Antibody changes against a Sphingobacterium DUF4377 domain-containing protein

Target sequence: MKRLLLAALIGTAALVSFSSCKKEYVTNYLPGVTFNTKVVSSSWGVDKTGYSFSNELDFPELDAKYFDYGHVGVAVSFDNDPNYFINIPSAIGPYNYRVEYKIGKVYLYADYVGSDNKPVRPDNMLVKVTLTDADNGGN

Starting antibody Fv, numbered sequentially along each chain: VH: EVQLVESGGGLVQPGGSLRLSCAASGFTSTSTYVHWVRQAPGKGLEWVAKIYLSSGTTYYADSVKGRFTISADTSKNTAYLQMNSLRAEDTAVYYCSRTDPSVSDYALVYWGQGTLVTVSS VL: DIQMTQSPSSLSASVGDRVTITCRASQDIGYALAWYQQKPGKAPKLLIYSADLLLSGVPSRFSGSRSGTDFTLTISSLQPEDFATYYCQQEDDDGLVTFGQGTKVEIK

Co-folded model of the target and the binder:
Amino acid sequence: MKRLLLAALIGTAALVSFSSCKKEYVTNYLPGVTFNTKVVSSSWGVDKTGYSFSNELDFPELDAKYFDYGHVGVAVSFDNDPNYFINIPSAIGPYNYRVEYKIGKVYLYADYVGSDNKPVRPDNMLVKVTLTDADNGGN
Amino acid sequence: EVQLVESGGGLVQPGGSLRLSCAASGFTSTSTYVHWVRQAPGKGLEWVAKIYLSSGTTYYADSVKGRFTISADTSKNTAYLQMNSLRAEDTAVYYCSRTDPSVSDYALVYWGQGTLVTVSS
Amino acid sequence: DIQMTQSPSSLSASVGDRVTITCRASQDIGYALAWYQQKPGKAPKLLIYSADLLLSGVPSRFSGSRSGTDFTLTISSLQPEDFATYYCQQEDDDGLVTFGQGTKVEIK
């Protein structure tokens, strides 16, 4: 069958493509999920020094699988520049931002490093949390 | 609604022991301190002890160190104050209180109504 | 050990008066100071934390300030419900807590 032998030559390229396409049909996509959470300035707690601010965010989607084997990415956007996200940890204005997390919780910190004697809470922000799966690479 | 309810107060002789309980409801965070604060009749507030619920780390006023033990059972949402070798000067209303992580790690946002401990022969 | 010296121990005032209560720390405590109100037979109630931050739901006539180791609670226009005893509270670097002796605000 010339079309089948041409399909076999094209099909050898297509069978090589089918082997490549079979690799493409058997794909291992790791799904990620993203959440945007509004964090208002008044929701920040302050430590006893008056210079460190904290915010505890509930994320029940951050389960043991994400905690043990996934990645937790966090970025922030401020109301005065809403088309702009900054990945944290990062220095933004007079604050050093950092993130800690455990199963079900994400903790934001803003540590004041400016020269003001009376630091204020961070401004209102949109917090983007991305949870990404990954395979267990073994120990 | 957040609530704290103390119990276990009463009359006890000097040298005796008593265990206070602080039952909590409406709390979802373990990133909080539970405190005991006491007030002798007609006197001011005196801090007694605190525990960080997440780590179990404890702190005591010098006046009670070695005699009192603060503990918590987070599965029951209950904190305890074990008071041993009680003295007359331990007579007070004992308040349970908690911090709120959206406020601060030291300010006492939530208070129970207190339980009376009387140490008298 | 950090000591908190609260003054005055009592004061008399009329509705509408401006009332000022002070606490002095024996050492630098930064902003680690809170103010409480207590009415007879009731538990204390938090008003101010971090020296000058008003807890949500507390009337704006209450304010706090810091100057070095001196801390001030001010009631700008005293109301009938403000007659109570007021306490300051600090926490030191070791996590130990101290209250001031209290200030009783009485009706004149």
């Amino acid at each position: 069958m010339k079309r089948l032998l041409l399909a076999a030559l094209i099909g050898t390229a297509a069978l090589v493509s089918f082997s490549s396409c079979k690799k493409e049909y058997v794909t291992n996509y790791l799904p990620g999920v993203t959440f945007n959470t509004k964090v208002v300035s008044s929701s920040w707690g302050v430590d006893k020094t008056g210079y460190s601010f904290s915010n505890e965010l509930d994320f029940p989607e951050l389960d043991a699988k994400y905690f043990d084997y996934g990645h937790v990415g966090v970025a922030v956007s401020f109301d005065n520049d809403p088309n702009y996200f900054i990945n944290i940890p990062s220095a933004i204005g007079p604050y050093n931002y950092r993130v800690e997390y455990k199963i079900g919780k994400v903790y934001l910190y803003a540590d004041y490093v400016g020269s003001d004697n009376k630091p204020v809470r961070p401004d209102n922000m949109l917090v983007k949390v991305t949870l990404t799966d990954a395979d267990n690479g073994g120990n | 609604e957040v609530q704290l309810v103390e119990s276990g107060g009463g009359l006890v002789q000097p040298g005796g022991s008593l265990r206070l309980s602080c039952a909590a409801s409406g709390f979802t965070s373990t990133s909080t301190y539970v405190h005991w604060v006491r007030q002798a009749p007609g006197k001011g507030l005196e801090w007694v002890a605190k525990i960080y619920l997440s780590s179990g780390t404890t702190y005591y006023a010098d006046s009670v160190k070695g005699r009192f033990t603060i503990s918590a059972d987070t599965s029951k949402n209950t904190a305890y104050l074990q008071m041993n070798s009680l003295r007359a000067e331990d007579t007070a209303v004992y308040y349970c209180s908690r911090t709120d992580p959206s406020v601060s790690d030291y300010a006492l946002v939530y208070w129970g109504q207190g339980t009376l401990v009387t140490v008298s022969s | 050990d950090i000591q908190m010296t609260q003054s005055p121990s009592s004061l008399s005032a009329s509705v509408g008066d401006r009332v000022t209560i002070t606490c002095r720390a024996s050492q630098d405590i930064g902003y680690a100071l809170a103010w409480y109100q207590q009415k007879p037979g009731k538990a204390p109630k938090l008003l101010i934390y971090s020296a000058d931050l008003l807890l949500s739901g507390v009337p704006s006539r209450f304010s706090g300030s810091r100057s070095g180791t001196d801390f001030t609670l001010t009631i700008s226009s005293l109301q009938p419900e403000d007659f109570a005893t007021y306490y300051c509270q600090q926490e030191d670097d070791d996590g130990l807590v101290t209250f001031g002796q209290g200030t009783k605000v009485e009706i004149k």

All structures and binding outcomes here are computer predictions rather than measurements.

Q: In the starting design, our first reference, heavy Ser104 rests against target Val46 and light Asp93 grazes target Lys48. True or false: heavy S104D with light D93N changes predicted binding very little.

A: False; predicted binding deteriorates sharply, and no reliable pose emerges. A carboxylate beside hydrophobic valine may be costly, as may losing a negative charge near lysine.

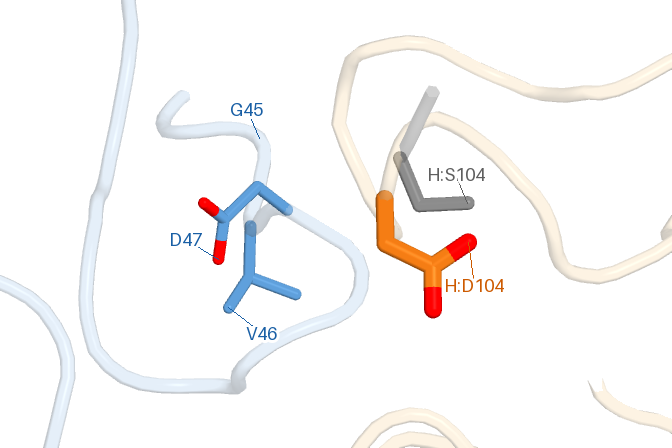
Heavy S104D near target Gly45, Val46 and Asp47, with the old side chain gray, the new one orange and the target blue. In every panel, a dashed line is a polar contact in that particular model; the text counts only contacts that most of the models share.

Q: Heavy Ser102 skims target Ser42 through Gly45 and Arg121, heavy Tyr106 lies against target Asp47 and Lys48, and light Leu53 brushes target Val46 and Arg121. What are heavy S102V and Y106N with light L53M likely to do?

A: Likely diminish binding. The placement becomes uncertain. Asparagine lacks tyrosine's broad face for lysine to lie along, one possible cause.

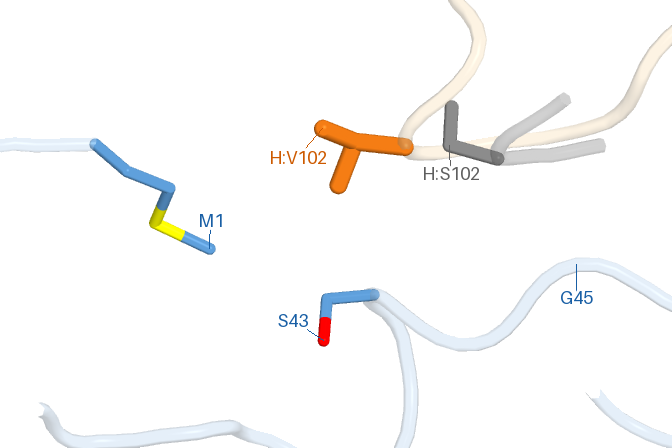
Heavy S102V with target Met1, Ser43 and Gly45.

Q: Light Tyr49, a framework residue, contacts target Val46 and hydrogen-bonds to target Arg121, while heavy Tyr106 flanks target Asp47 and Lys48. Do heavy Y106M and light Y49L improve binding?

A: No, predicted binding is far worse, with no dependable pose. Both replacements give up an aromatic ring, and leucine cannot supply the side-chain hydrogen bond.

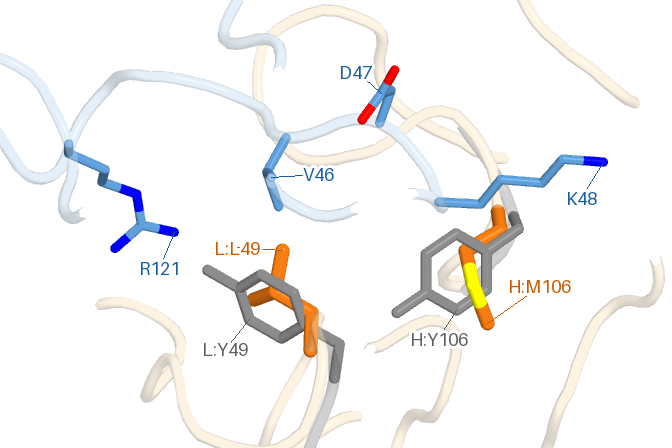
Light Y49L and heavy Y106M with target Val46, Asp47, Lys48 and Arg121.

Q: Light Asp52 and Glu91 form salt bridges with target Lys118 and Lys48, respectively, and light Leu53 just reaches target Val46 and Arg121. Is a design with light D52Y, L53Y and E91D worth synthesizing for tighter binding?

A: No, it probably binds worse. The model cannot place it confidently. The shorter aspartate may struggle to reach target Lys48, though no change is tested alone.

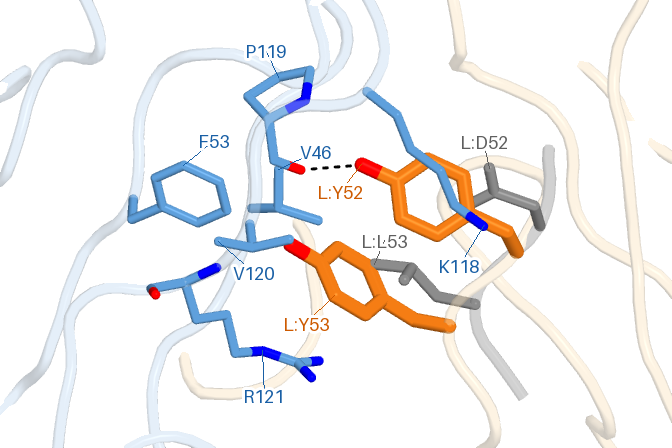
Light L53Y and D52Y with target Val46, Phe53 and Lys118 through Arg121.

Q: Heavy Ser29 hydrogen-bonds to target Glu56, and light Gly30 has no steady partner. True or false: heavy S29R with light G30E leaves predicted binding about the same.

A: False; predicted binding improves, and this becomes the reference. Heavy Arg29 lies against target Glu56, a suitable charge pairing, and light Glu30 meets target Thr49. Light Tyr31 gains contact with target Thr49 and Gly50 and a backbone hydrogen bond with target Lys48, while heavy Asp105 leaves target Asp47. A closer fit of light CDR1 may explain the gain, but the two changes share the credit.

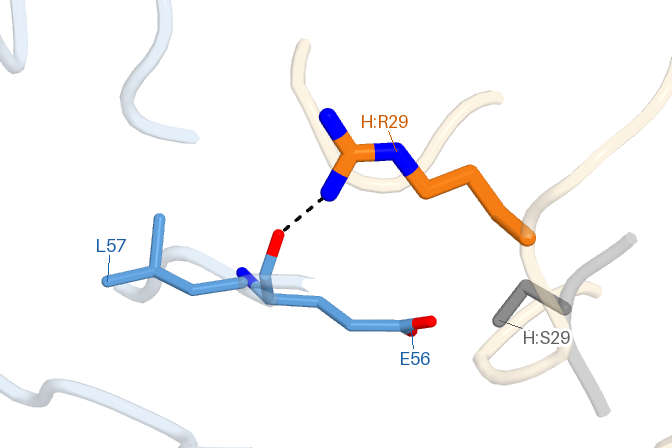
Heavy S29R with target Glu56 and Leu57.

Q: Light Ala32 and Asp92 both hydrogen-bond to target Lys48 through their backbones, and the alanine also nestles against it. What are light A32Y and D92Y likely to do?

A: Likely diminish binding greatly. No trustworthy pose remains. Two large rings probably crowd the space around the lysine.

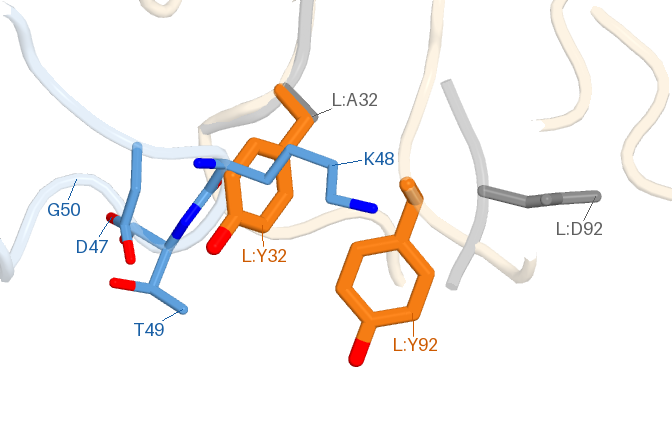
Light A32Y and D92Y, overlaid on the reference pose, with target Asp47 through Gly50.

Q: Heavy Ser104 touches target Val46, and light Gly95 grazes target Lys48. Light Tyr31 bonds to that lysine's backbone and contacts target Thr49, Gly50 and Lys118. Does heavy S104L with light Y31P and G95D improve binding?

A: No, predicted binding falls steeply and the pose is unresolved. Proline removes both the aromatic ring and the backbone NH, making it a plausible culprit.

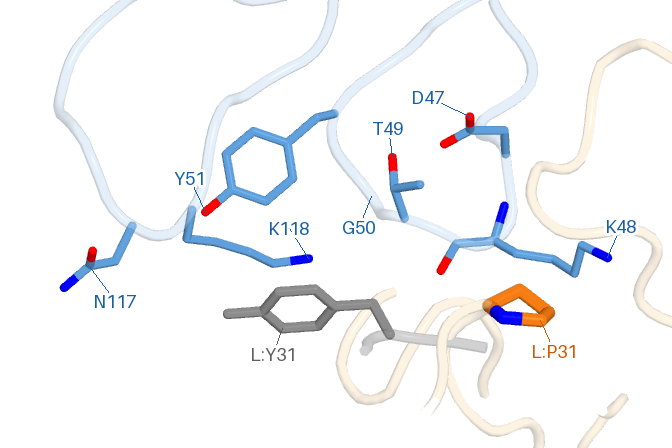
Light Y31P, overlaid on the reference pose, with target Asp47 through Tyr51, Asn117 and Lys118.

Q: Heavy Arg29 leans on target Glu56, and light Ala32 sits against target Lys48, backbone bonded to backbone. Is heavy R29Q with light A32T worth synthesizing?

A: No, it probably binds much worse. No convincing complex forms in the model. Glutamine gives up a positive charge, and branched threonine, like tyrosine before it, may be too large for light position 32.

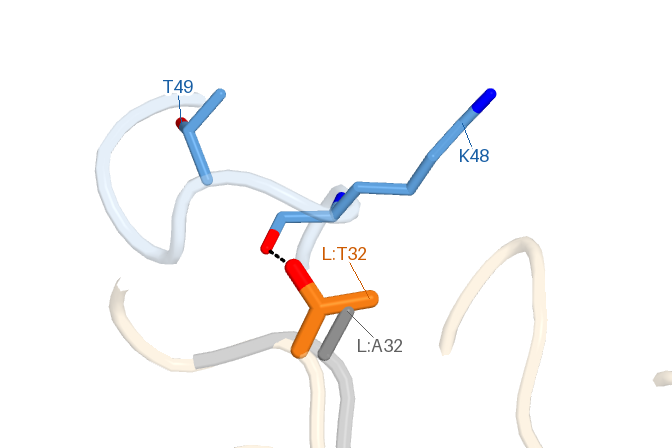
Light A32T with target Lys48 and Thr49.

Q: Heavy Thr57 makes no lasting target contact, and light Asp52 forms a salt bridge with target Lys118. True or false: heavy T57D with light D52R hardly alters predicted binding.

A: False; predicted binding improves, and both changes enter the reference. Light Arg52 lies along target Pro119 and hydrogen-bonds to its backbone, while heavy Asp57 still has no steady partner. Light Tyr31 trades target Lys118 for target Tyr51, and heavy Arg29 packs less against target Glu56. Arginine's reach to the backbone may outweigh the lost salt bridge, although an indirect contribution from heavy Asp57 is possible.

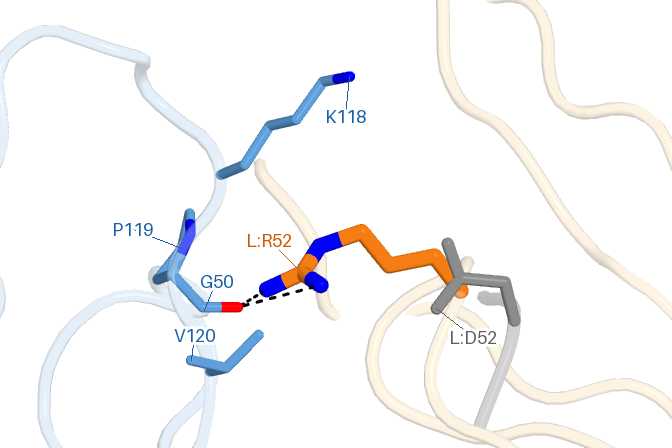
Light D52R with target Gly50, Lys118, Pro119 and Val120.

Q: Heavy Arg29 now forms a salt bridge and hydrogen bond with target Glu56, near the like-charged target Lys105. Heavy Val103 pairs backbones with target Val46, and light Tyr49 contacts target Val46 and Arg121. What are heavy R29K and V103L with light Y49P likely to do?

A: Likely diminish binding severely, leaving the pose in doubt. Proline removes the tyrosine's ring and hydroxyl and may distort the framework, though the heavy changes could contribute.

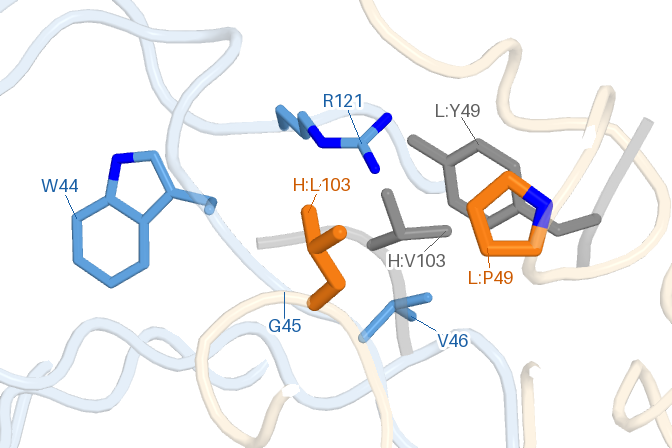
Heavy V103L and light Y49P with target Trp44, Gly45, Val46 and Arg121.

Q: Heavy Tyr106 rests on target Lys48. Light Tyr31 bonds to that lysine's backbone and covers target Thr49, Gly50 and Tyr51. Do heavy Y106F and light Y31F improve binding?

A: No, predicted binding is far worse. Both rings keep their neighbors, but light Phe31 loses the backbone bond. Heavy Arg29 regains packing with target Glu56, and heavy Asp105 gains a backbone bond with target Val46. One or both hydroxyls appear to matter, but the contacts do not explain so large a drop.

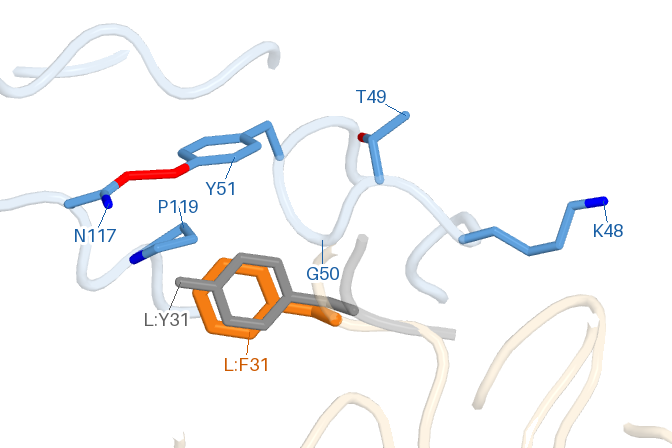
Light Y31F with target Lys48 through Tyr51, Asn117 and Pro119.

Q: Heavy Val103 shares a backbone hydrogen bond with target Val46, and heavy Asp105 skims target Val46 and Lys48. Is a design with heavy V103R and D105L worth synthesizing?

A: No, it probably binds much worse, and its position is uncertain. Bulkier side chains may disturb the backbone pairing, and the added net positive charge may suit target Lys48 poorly.

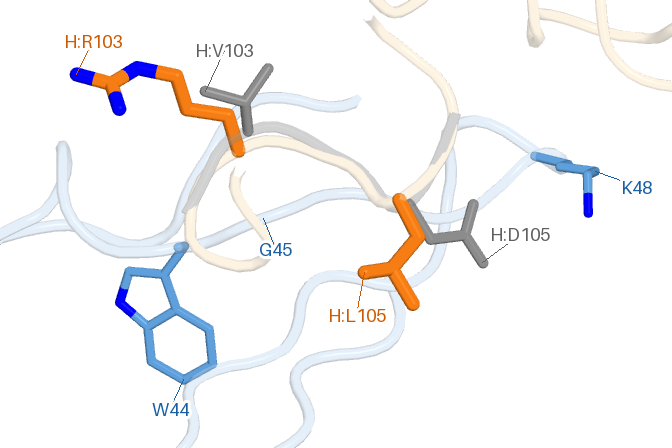
Heavy V103R and D105L, overlaid on the reference pose, with target Trp44, Gly45 and Lys48.

Q: Light Glu30 touches target Thr49, light Tyr31 spans target Lys48 through Tyr51, and light Leu53 brushes target Val46, Phe53 and Pro119. True or false: light E30D, Y31T and L53F change predicted binding very little.

A: False; predicted binding deteriorates greatly, with no settled pose. Threonine probably cannot cover the stretch that tyrosine does, so this says little about phenylalanine at light position 53.

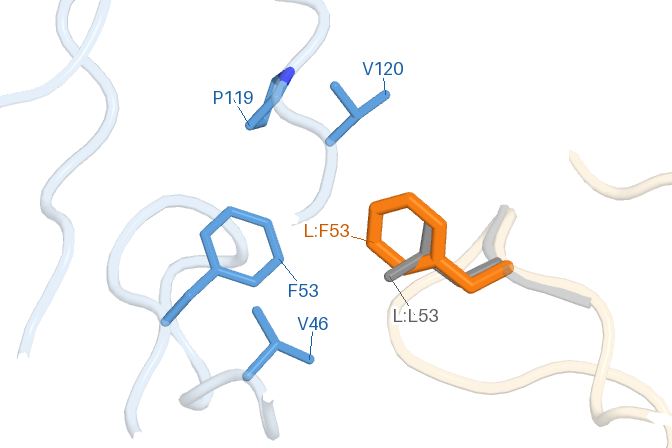
Light L53F, overlaid on the reference pose, with target Val46, Phe53, Pro119 and Val120.

Q: Heavy Arg29 bridges to target Glu56, heavy Pro101 grazes target Gly45, and light Leu53 sits loosely by target Val46, Phe53 and Pro119. What are heavy R29S and P101K with light L53Y likely to do?

A: Likely enhance binding, so this becomes the reference. Heavy Lys101 takes over the salt bridge to target Glu56, which heavy Ser29 only skims. Light Tyr53 fits against target Val46 and Lys118 and hydrogen-bonds to the backbone of target Pro119. Light Arg52 shifts from that proline to bond with target Asn117 and Lys118, and light Tyr31 gains a hydrogen bond to target Tyr51.

The charge pairing thus survives while hydrogen bonds spread, a likely source of the gain. L53Y appeared earlier in a design predicted to be weaker, so its companions evidently matter.

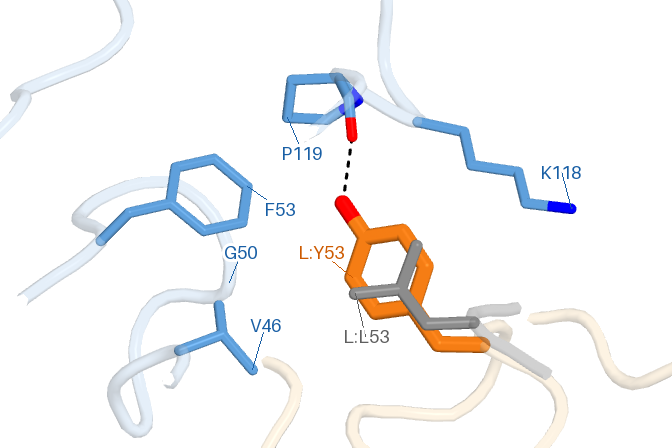
Light L53Y with target Val46, Gly50, Phe53, Lys118 and Pro119.

Q: Heavy Ser29 just reaches target Glu56, and light Ser50 brushes target Val46 and Gly50. Does heavy S29N with light S50A improve binding?

A: No, it is predicted to bind worse. Heavy Asn29 adds no firmer contact, light Ala50 brushes only target Val46, and light Tyr31 loses its hydrogen bond to target Tyr51. The hydroxyl of light Ser50 may help position its neighbors.

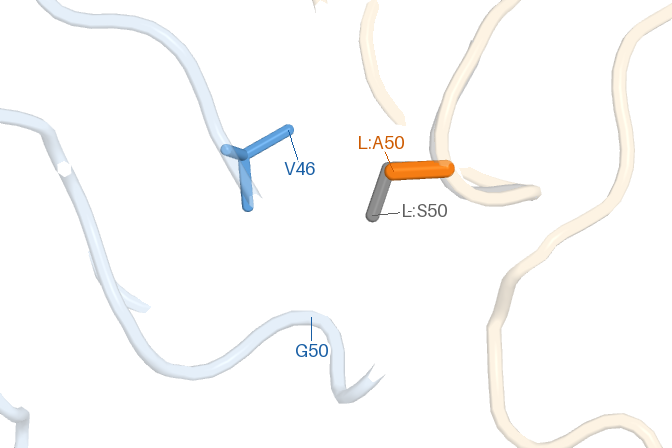
Light S50A with target Val46 and Gly50.

Q: Heavy Tyr106 and light Glu91 both lie against target Lys48, the glutamate forming a salt bridge, while light Glu30 contacts target Thr49. Is heavy Y106R with light E30Q and E91D worth synthesizing?

A: No, it probably binds much worse, and no credible pose is found. Arginine brings a like charge to the lysine just as its acidic partner is shortened, which may destabilize the site.

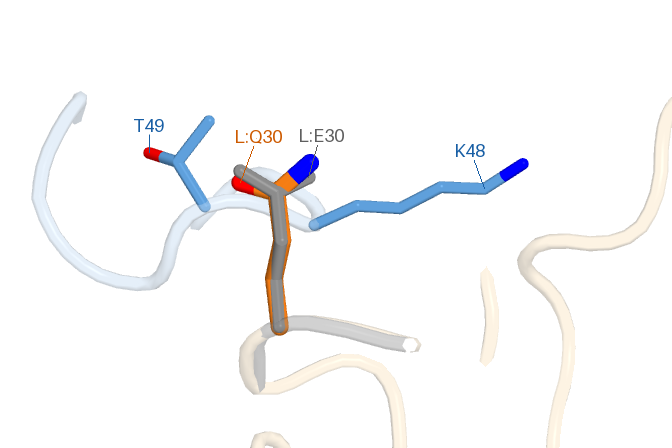
Light E30Q, overlaid on the reference pose, with target Lys48 and Thr49.

The best design carries heavy T57D and P101K with light G30E, D52R and L53Y. It is predicted to bind far better than the start, with moderate confidence in its interface.

Final sequence: VH: EVQLVESGGGLVQPGGSLRLSCAASGFTSTSTYVHWVRQAPGKGLEWVAKIYLSSGDTYYADSVKGRFTISADTSKNTAYLQMNSLRAEDTAVYYCSRTDKSVSDYALVYWGQGTLVTVSS VL: DIQMTQSPSSLSASVGDRVTITCRASQDIEYALAWYQQKPGKAPKLLIYSARYLLSGVPSRFSGSRSGTDFTLTISSLQPEDFATYYCQQEDDDGLVTFGQGTKVEIK

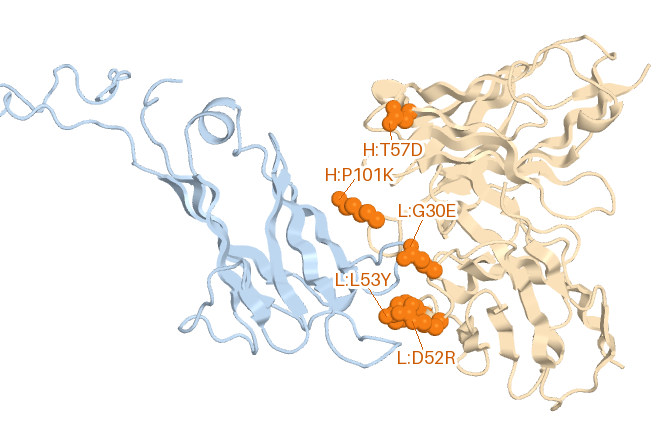
The final complex, with the target pale blue, the antibody pale orange and the side chains that differ from the start as orange spheres.

The predictions favor enclosing target Lys48 with heavy Tyr106, acidic light Glu91, small light Ala32 and backbone bonds from light Tyr31, Ala32 and Asp92. Along target Thr49 through Tyr51, they favor light Glu30 and Tyr31. Target Val46 suits backbone pairing with heavy Val103 and the rings of light Tyr49 and Tyr53, whose hydroxyls can bond to target Arg121 and Pro119. The backbone around target Asn117 suits a long hydrogen-bond donor such as light Arg52, and target Glu56 suits a positive partner such as heavy Lys101, alongside a hydrogen bond from heavy Ser31.

The predictions discourage adding bulk or positive charge around target Lys48, shortening light Glu91, and replacing light Tyr31, light Tyr49 or heavy Tyr106. Because every design combines changes, these preferences for individual positions remain inferences.